The binder covered a surface of the Deinococcus head-tail adaptor protein where strands present aromatic and other nonpolar side chains, bordered by loops and a polar, charged helical segment. The structures and binding effects described here were all computed rather than measured.

Target sequence: MTSVATVIDLVPGAVGVLGEPTAPSWAPREGTLPCASFPISRQGLERAQLLKVTATREVFLNPIPLNPSTTRLNVDGTTYAVKDSREWPQVTVVLAEEVN

Starting design, a 94-residue minibinder: SKKKYLLIFEIEKEEEDEDGNIEESYYLIVADLDENDQLQIHVYDLEKGKVKIISVPYKDEDDDEESIKKEVLSILKKHGYDNVTKAFFFVLEQ

Predicted structure:
């Protein structure tokens, strides 16, 4: 069953008139992407343990570069932090955890 | 606007090593039917970061997901990927 994802990026804050930094914000990209989302697999858990991250979902997308430190995914209305992203020629595999 | 058939297989390859231990392998399978009626089967070994590509002729007369799944599993079995323990099937459009 195909799900729908929106990529959400951490956008730097605007620079104030005096050159001071302002707070960054999370902004959704325009458009949606087809994806498949599953409970994390045994292999995914082993990789999460190796990376010392917590993940509960595995999300598969058409190839797309994602940076865990600056990217979240909303999948069918639920927002996830990207904990790992591996890009293969035909698919990107994401380990994800719900943001609370 | 081609459809990509993403099949996620956990394939248990039961091989005894020198100590009698059973080893399990995990593969991600992506099947893509190209413009020339060739089914391009990508077998990704997610742990080793390796890929194998198997290309076979296939005509998708009915756009039947179950027929594609059965054909992919049959082809995988012929190439030694024959002990499937879990499978998830979905269509991932490009």
């Amino acid at each position: 069953m195909t799900s729908v994802a929106t990529v959400i990026d951490l956008v730097p804050g605007a620079v104030g008139v005096l050159g001071e930094p302002t707070a960054p914000s999370w902004a959704p990209r325009e458009g949606t992407l087809p994806c498949a989302s599953f409970p994390i697999s045994r292999q995914g858990l082993e990789r999460a343990q190796l990376l010392k991250v917590t993940a509960t979902r595995e999300v598969f997308l058409n190839p797309i570069p994602l940076n865990p430190s600056t990217t979240r995914l909303n999948v069918d209305g639920t927002t996830y932090a990207v904990k790992d992203s591996r890009e293969w020629p035909q698919v990107t595999v994401v380990l994800a955890e719900e943001v609370n | 606007s081609k459809k990509k058939y993403l099949l996620i297989f956990e394939i248990e390859k039961e091989e005894e090593d020198e100590d009698g231990n059973i080893e399990e392998s995990y593969y991600l399978i992506v099947a893509d039917l190209d413009e020339n009626d060739q089914l391009q089967i990508h077998v990704y070994d997610l742990e080793k970061g390796k890929v194998k590509i198997i290309s076979v002729p296939y005509k998708d007369e009915d756009d039947d997901e179950e027929s594609i799944k059965k054909e992919v599993l049959s082809i995988l079995k012929k190439h030694g990927y024959d002990n499937v323990t879990k499978a998830f099937f979905f269509v991932l459009e490009q």

Initially, binder Leu6, Ile8, Leu28, Phe88 and Phe90 together covered target Phe38 and Phe60. Binder Tyr44 lay along target Trp88 to Val91, and the binder's C-terminal segment made backbone hydrogen bonds to target Thr2 and Asn62. All mutations below were in the binder.

## Trial 1

Predicted binding by the Y44R/F89L/F90R variant fell far behind that of the starting design, which remained the running best. Binder Tyr44 had hydrogen-bonded to the backbone of target Gln90, and binder Phe90 had met target Phe38 and Phe60. No reliable complex emerged, possibly because both arginines brought charge onto largely nonpolar surfaces.

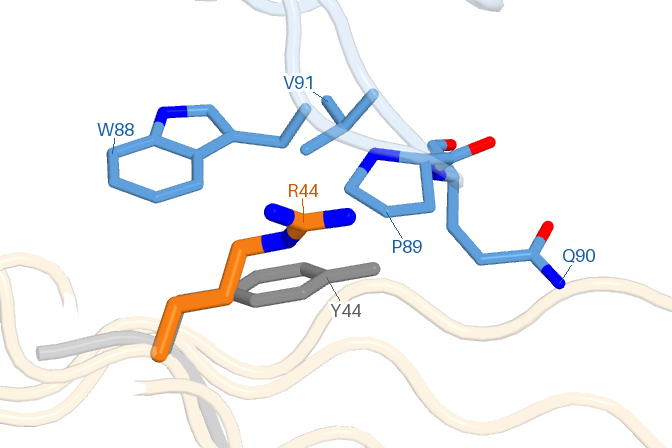
Y44R is overlaid on the earlier pose beside target Trp88 to Val91, with the old side chain gray, the new one orange and target residues blue. In every panel, a dashed line is a polar contact in that particular model; the text goes by what most predictions agree on, which may be fewer bonds.

## Trial 2

Bearing H42E, E47L and E93M, the binder was predicted to bind more strongly and became the running best. Binder Glu47 had sat near the like-charged target Glu46, whereas leucine rested against target Gln43 and Glu46, plausibly relieving repulsion. Neighboring binder Leu46 gained contact with target Arg47 and Val93, while positions 42 and 93 kept their partners. No mutation's share was isolated.

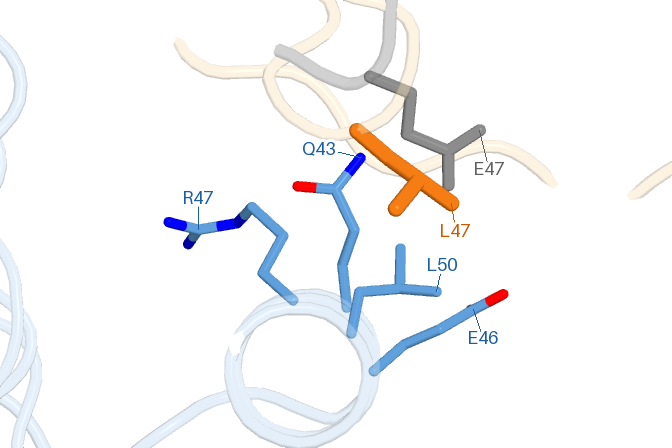
E47L is shown with target Gln43, Glu46, Arg47 and Leu50.

## Trial 3

Grafting K4V, E10D, Y26H and L47R onto the running best greatly loosened its predicted grip, and the set was discarded. Valine could not reproduce side-chain hydrogen bonds from binder Lys4 to target Asn62 and Gln90. The packing of binder Tyr26 and Leu47 against target Gln43 may also have suffered, but the variant's placement was too uncertain to tell.

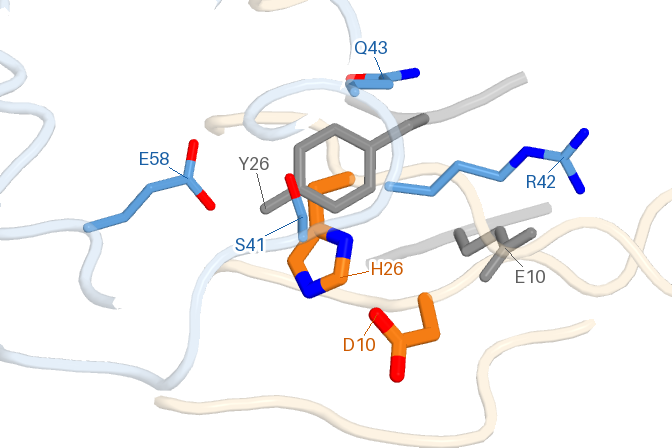
Y26H and E10D are shown with target Ser41, Arg42, Gln43 and Glu58.

## Trial 4

Computed binding by the E24D/F90D/Q94G variant trailed far behind that of the running best, which was retained. The complex was poorly defined. Shortening binder Glu24 may have strained its salt bridge to target Arg42, and aspartate probably ill suited the site of binder Phe90, then against target Met1, Thr2 and Ala36, since burying a carboxylate is costly.

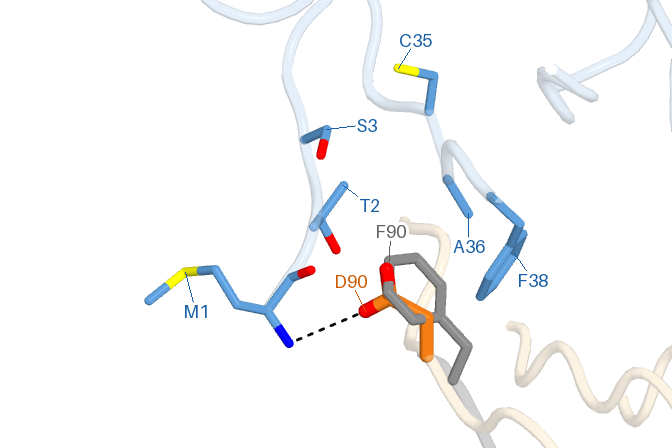
F90D is shown with target Met1, Thr2, Ala36 and Phe38.

## Trial 5

With E10D, Y26M, F90L and Q94S, the binder was predicted to bind less strongly and was set aside. Binder Met26 kept the backbone hydrogen bond to target Gln43 but lacked the tyrosine's packing. Binder Leu90 touched target Cys35 instead of Met1, and binder Leu92 lost target Leu61. Sparser packing could explain the decline, although no single mutation could be blamed.

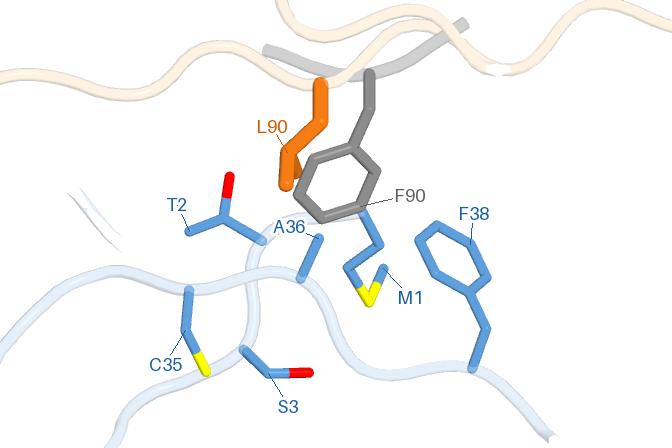
F90L is shown with target Met1, Thr2, Cys35 and Ala36.

## Trial 6

Introducing K4Y, I8W, V30Q and F88Y sharply weakened the modelled grip, and none was kept. Binder Ile8 and Phe88 had lain against target Phe38, and binder Val30 against target Gln90 and Val91. Added bulk and polarity may have disrupted this layer, alongside loss of the hydrogen bonds from binder Lys4, but no dependable structure resulted.

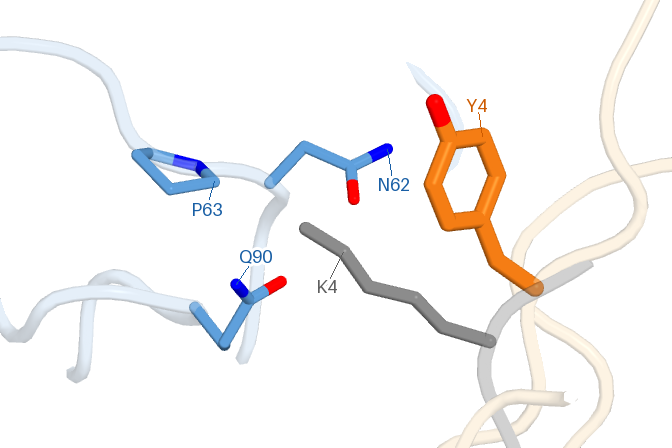
K4Y is overlaid on the earlier pose near target Asn62, Pro63 and Gln90.

## Trial 7

Predicted binding by the V51R variant trailed that of the running best, so valine stayed. Binder Val51 had touched target Trp88, whereas the arginine, in a different binding orientation, met target Phe38 and hydrogen-bonded to the backbone of target Pro39. These contacts apparently did not compensate for leaving the earlier arrangement.

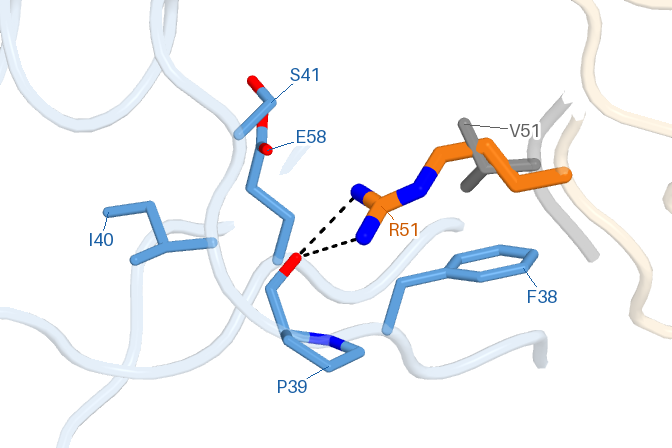
V51R is shown near target Phe38, Pro39 and Glu58, with the old binder overlaid on the new pose.

## Trial 8

Carrying V91P, the binder was expected to bind less strongly and was not retained. The backbone of binder Val91 had hydrogen-bonded to target Thr2. Proline lacks an amide hydrogen and often distorts strands, a plausible cause, although the variant's contacts could not be established.

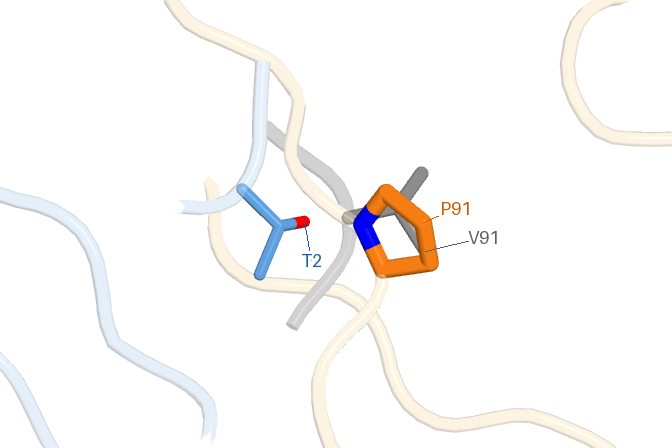
V91P is shown with target Thr2.

## Trial 9

Adding L6A, Y26F and Y44Q greatly loosened the predicted grip, leaving the running best in place. No clear binding mode emerged. Alanine probably fell short of target Phe60, which binder Leu6 had reached, and glutamine lacked the broad ring that binder Tyr44 had set against target Trp88, Pro89 and Val91.

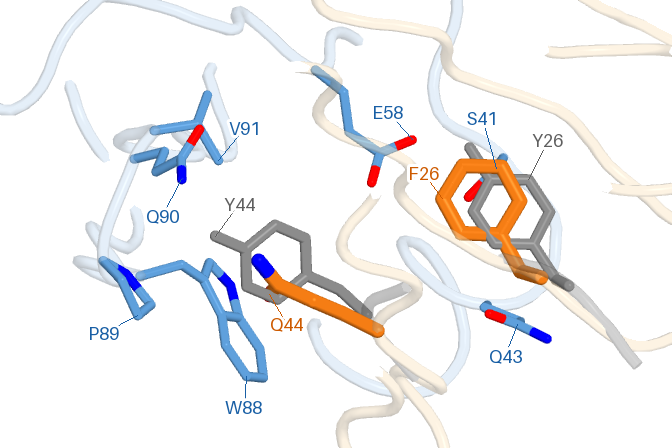
Y26F and Y44Q are shown with target Gln43 and Trp88 to Val91.

## Trial 10

Modelled binding by the Y44L/L46H/F88V/V91Y variant fell below that of the running best, and it was dropped. Binder Tyr44 and Leu46 had both contacted target Trp88, and binder Phe88 had met target Phe38. Smaller or more polar replacements may have covered these rings less well, though the resulting geometry was uncertain.

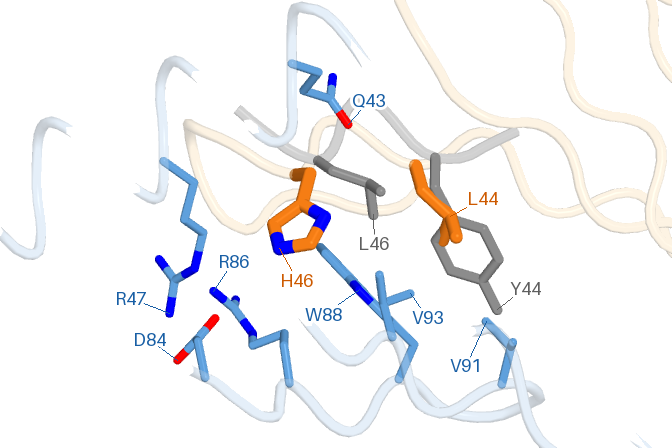
L46H and Y44L are shown with target Arg47, Trp88, Val91 and Val93.

## Trial 11

Bearing L92K, M93W and Q94M, the binder was predicted to bind far less strongly and was rejected. It could not be placed reliably. Lysine put a charge where binder Leu92 had nestled against target Pro34, Cys35 and Leu61, and the bulky tryptophan may have disturbed the backbone hydrogen bond to target Asn62.

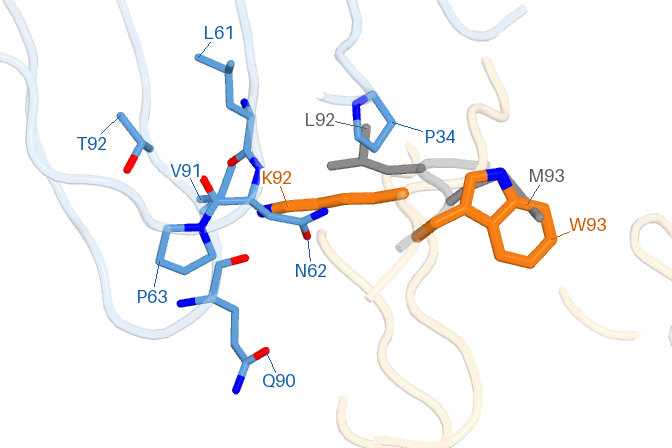
L92K and M93W are overlaid on the earlier pose near target Pro34, Leu61 and Asn62.

## Trial 12

Grafting Y44W alone onto the running best severely weakened its computed grip, so tyrosine was kept. Binder Tyr44 had combined packing against target Trp88, Pro89 and Val91 with a hydrogen bond to the backbone of target Gln90. Tryptophan gave no well-defined complex, suggesting that this site depended on shape and hydrogen-bond geometry as well as aromaticity.

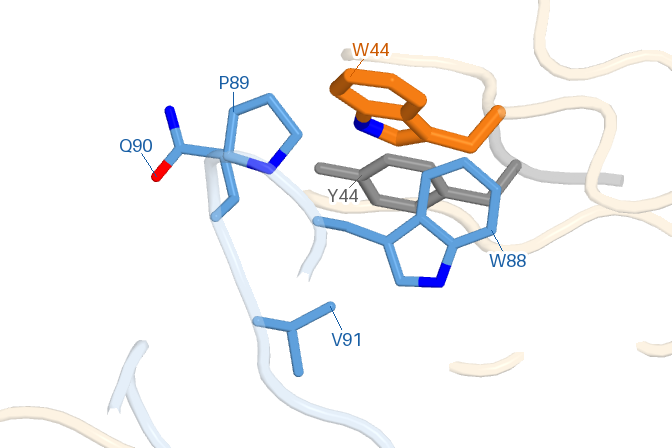
Y44W is shown with target Trp88, Pro89, Gln90 and Val91.

## Trial 13

Predicted binding by the Y5H/E24L/K86R/L92M variant far surpassed that of the running best, which it replaced. Binder Lys86 had made no persistent contact, but arginine lay against target Phe38, hydrogen-bonded to the backbone of target Pro39 and formed a salt bridge with target Glu58. Its flat, charged guanidinium group suits such a mixed site and plausibly contributed, although K86R was not tested alone.

The binder also shifted. Its Tyr26 traded a backbone hydrogen bond to target Gln43 for packing and a hydrogen bond with target Glu46, and its Met92 met target Gln90, away from the leucine's former site. Binder position 5 still lacked a stable partner. The gain came despite losing the salt bridge from binder Glu24 to target Arg42 and some packing by binder Ile8 and Val30.

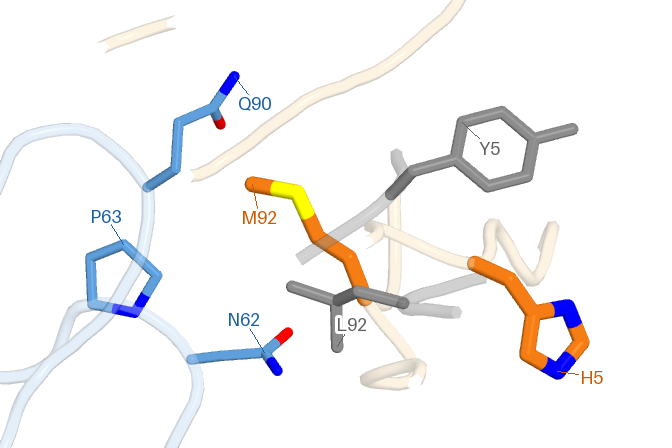
L92M and Y5H are shown with target Asn62, Pro63 and Gln90, with the old binder overlaid on the new pose.

## Trial 14

With L46H, the binder was predicted to bind with about the same strength, and leucine was retained. Histidine kept contact with target Gln43, left target Trp88, and gained packing against target Arg47 and a backbone hydrogen bond to target Arg86. These exchanges appeared roughly to cancel.

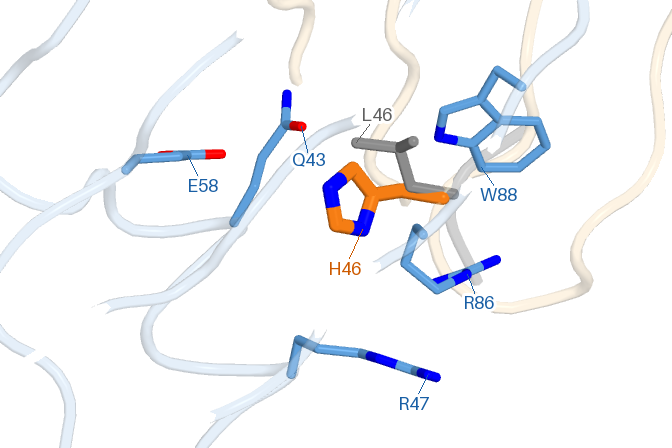
L46H is shown with target Gln43, Arg47, Arg86 and Trp88.

## Trial 15

Introducing Y44F, L46M and F88Y greatly loosened the predicted grip, and the running best stood. The mutations removed the hydroxyl of binder Tyr44, the likely donor to the backbone of target Gln90, and added one where binder Phe88 had met target Ala36, Phe38 and Phe60. Either could have been costly, as could the methionine, but no trustworthy structure distinguished them.

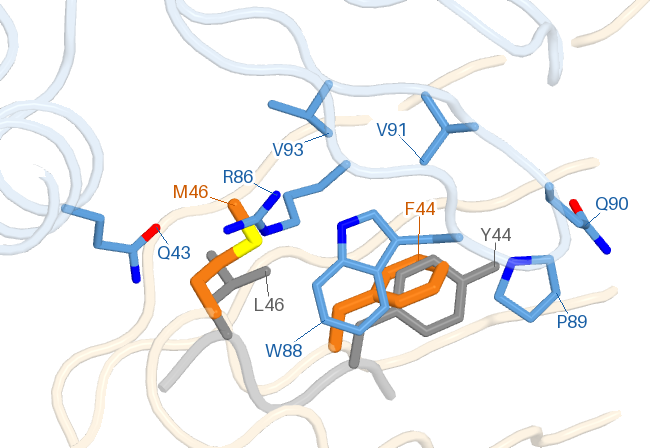
L46M and Y44F are shown with target Gln43 and Trp88 to Val91.

## Trial 16

Computed binding by the F90L variant surpassed that of the running best, and the mutation was adopted. Leucine kept the phenylalanine's contacts with target Cys35, Phe60 and Leu61 but gave up target Asn62 and Val91, the latter now reached by binder Tyr44. The smaller side chain may have let the surfaces settle together. The same mutation had accompanied a decline in trial 5, but with other mutations and before the binder shifted.

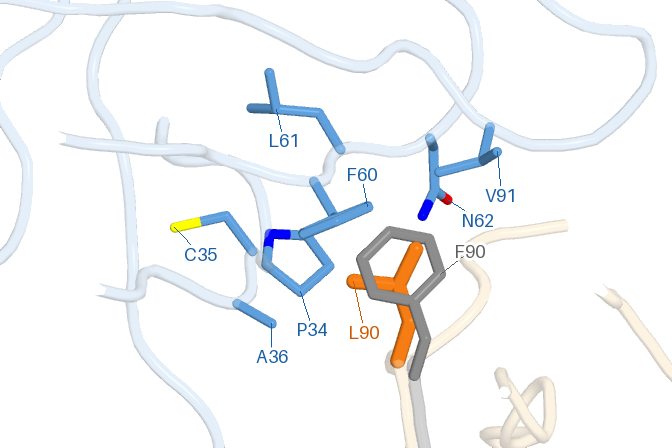
F90L is shown with target Cys35, Phe60, Leu61, Asn62 and Val91.

## Final design and target preferences

The best design overall came from trial 16 and carried Y5H, E24L, H42E, E47L, K86R, F90L, L92M and E93M. It was predicted to bind far better than the starting design, with a confidently modelled interface.

Final sequence: SKKKHLLIFEIEKEEEDEDGNIELSYYLIVADLDENDQLQIEVYDLLKGKVKIISVPYKDEDDDEESIKKEVLSILKKHGYDNVTRAFFLVMMQ

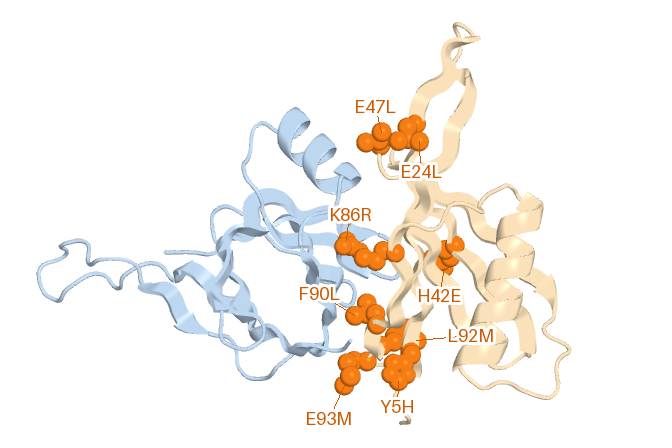
The whole final complex is shown with the target pale blue, the binder pale orange and side chains that differ from the start as orange spheres.

The predictions favored a nonpolar center, with binder Leu28, Phe88 and Leu90 around target Phe60, and leucine preferred to phenylalanine at position 90 in the final orientation. Beside it, they favored binder Tyr44 against the target's Trp88 to Val91 segment, supported by binder Val51, while position 46 accepted leucine or histidine. At the rim, the favored design paired binder Arg86 with target Phe38, Pro39 and Glu58, and binder Tyr26 with target Glu46. It also lacked an acid at position 47 and held target Asn62 through the backbone of binder residues 91 and 93.

Single mutations argued against tryptophan at binder position 44, arginine at 51 and proline at 91. Less certainly, because the mutations came in groups, the predictions favored avoiding other replacements of binder Tyr44, tyrosine at 88, and charge at 90 or 92.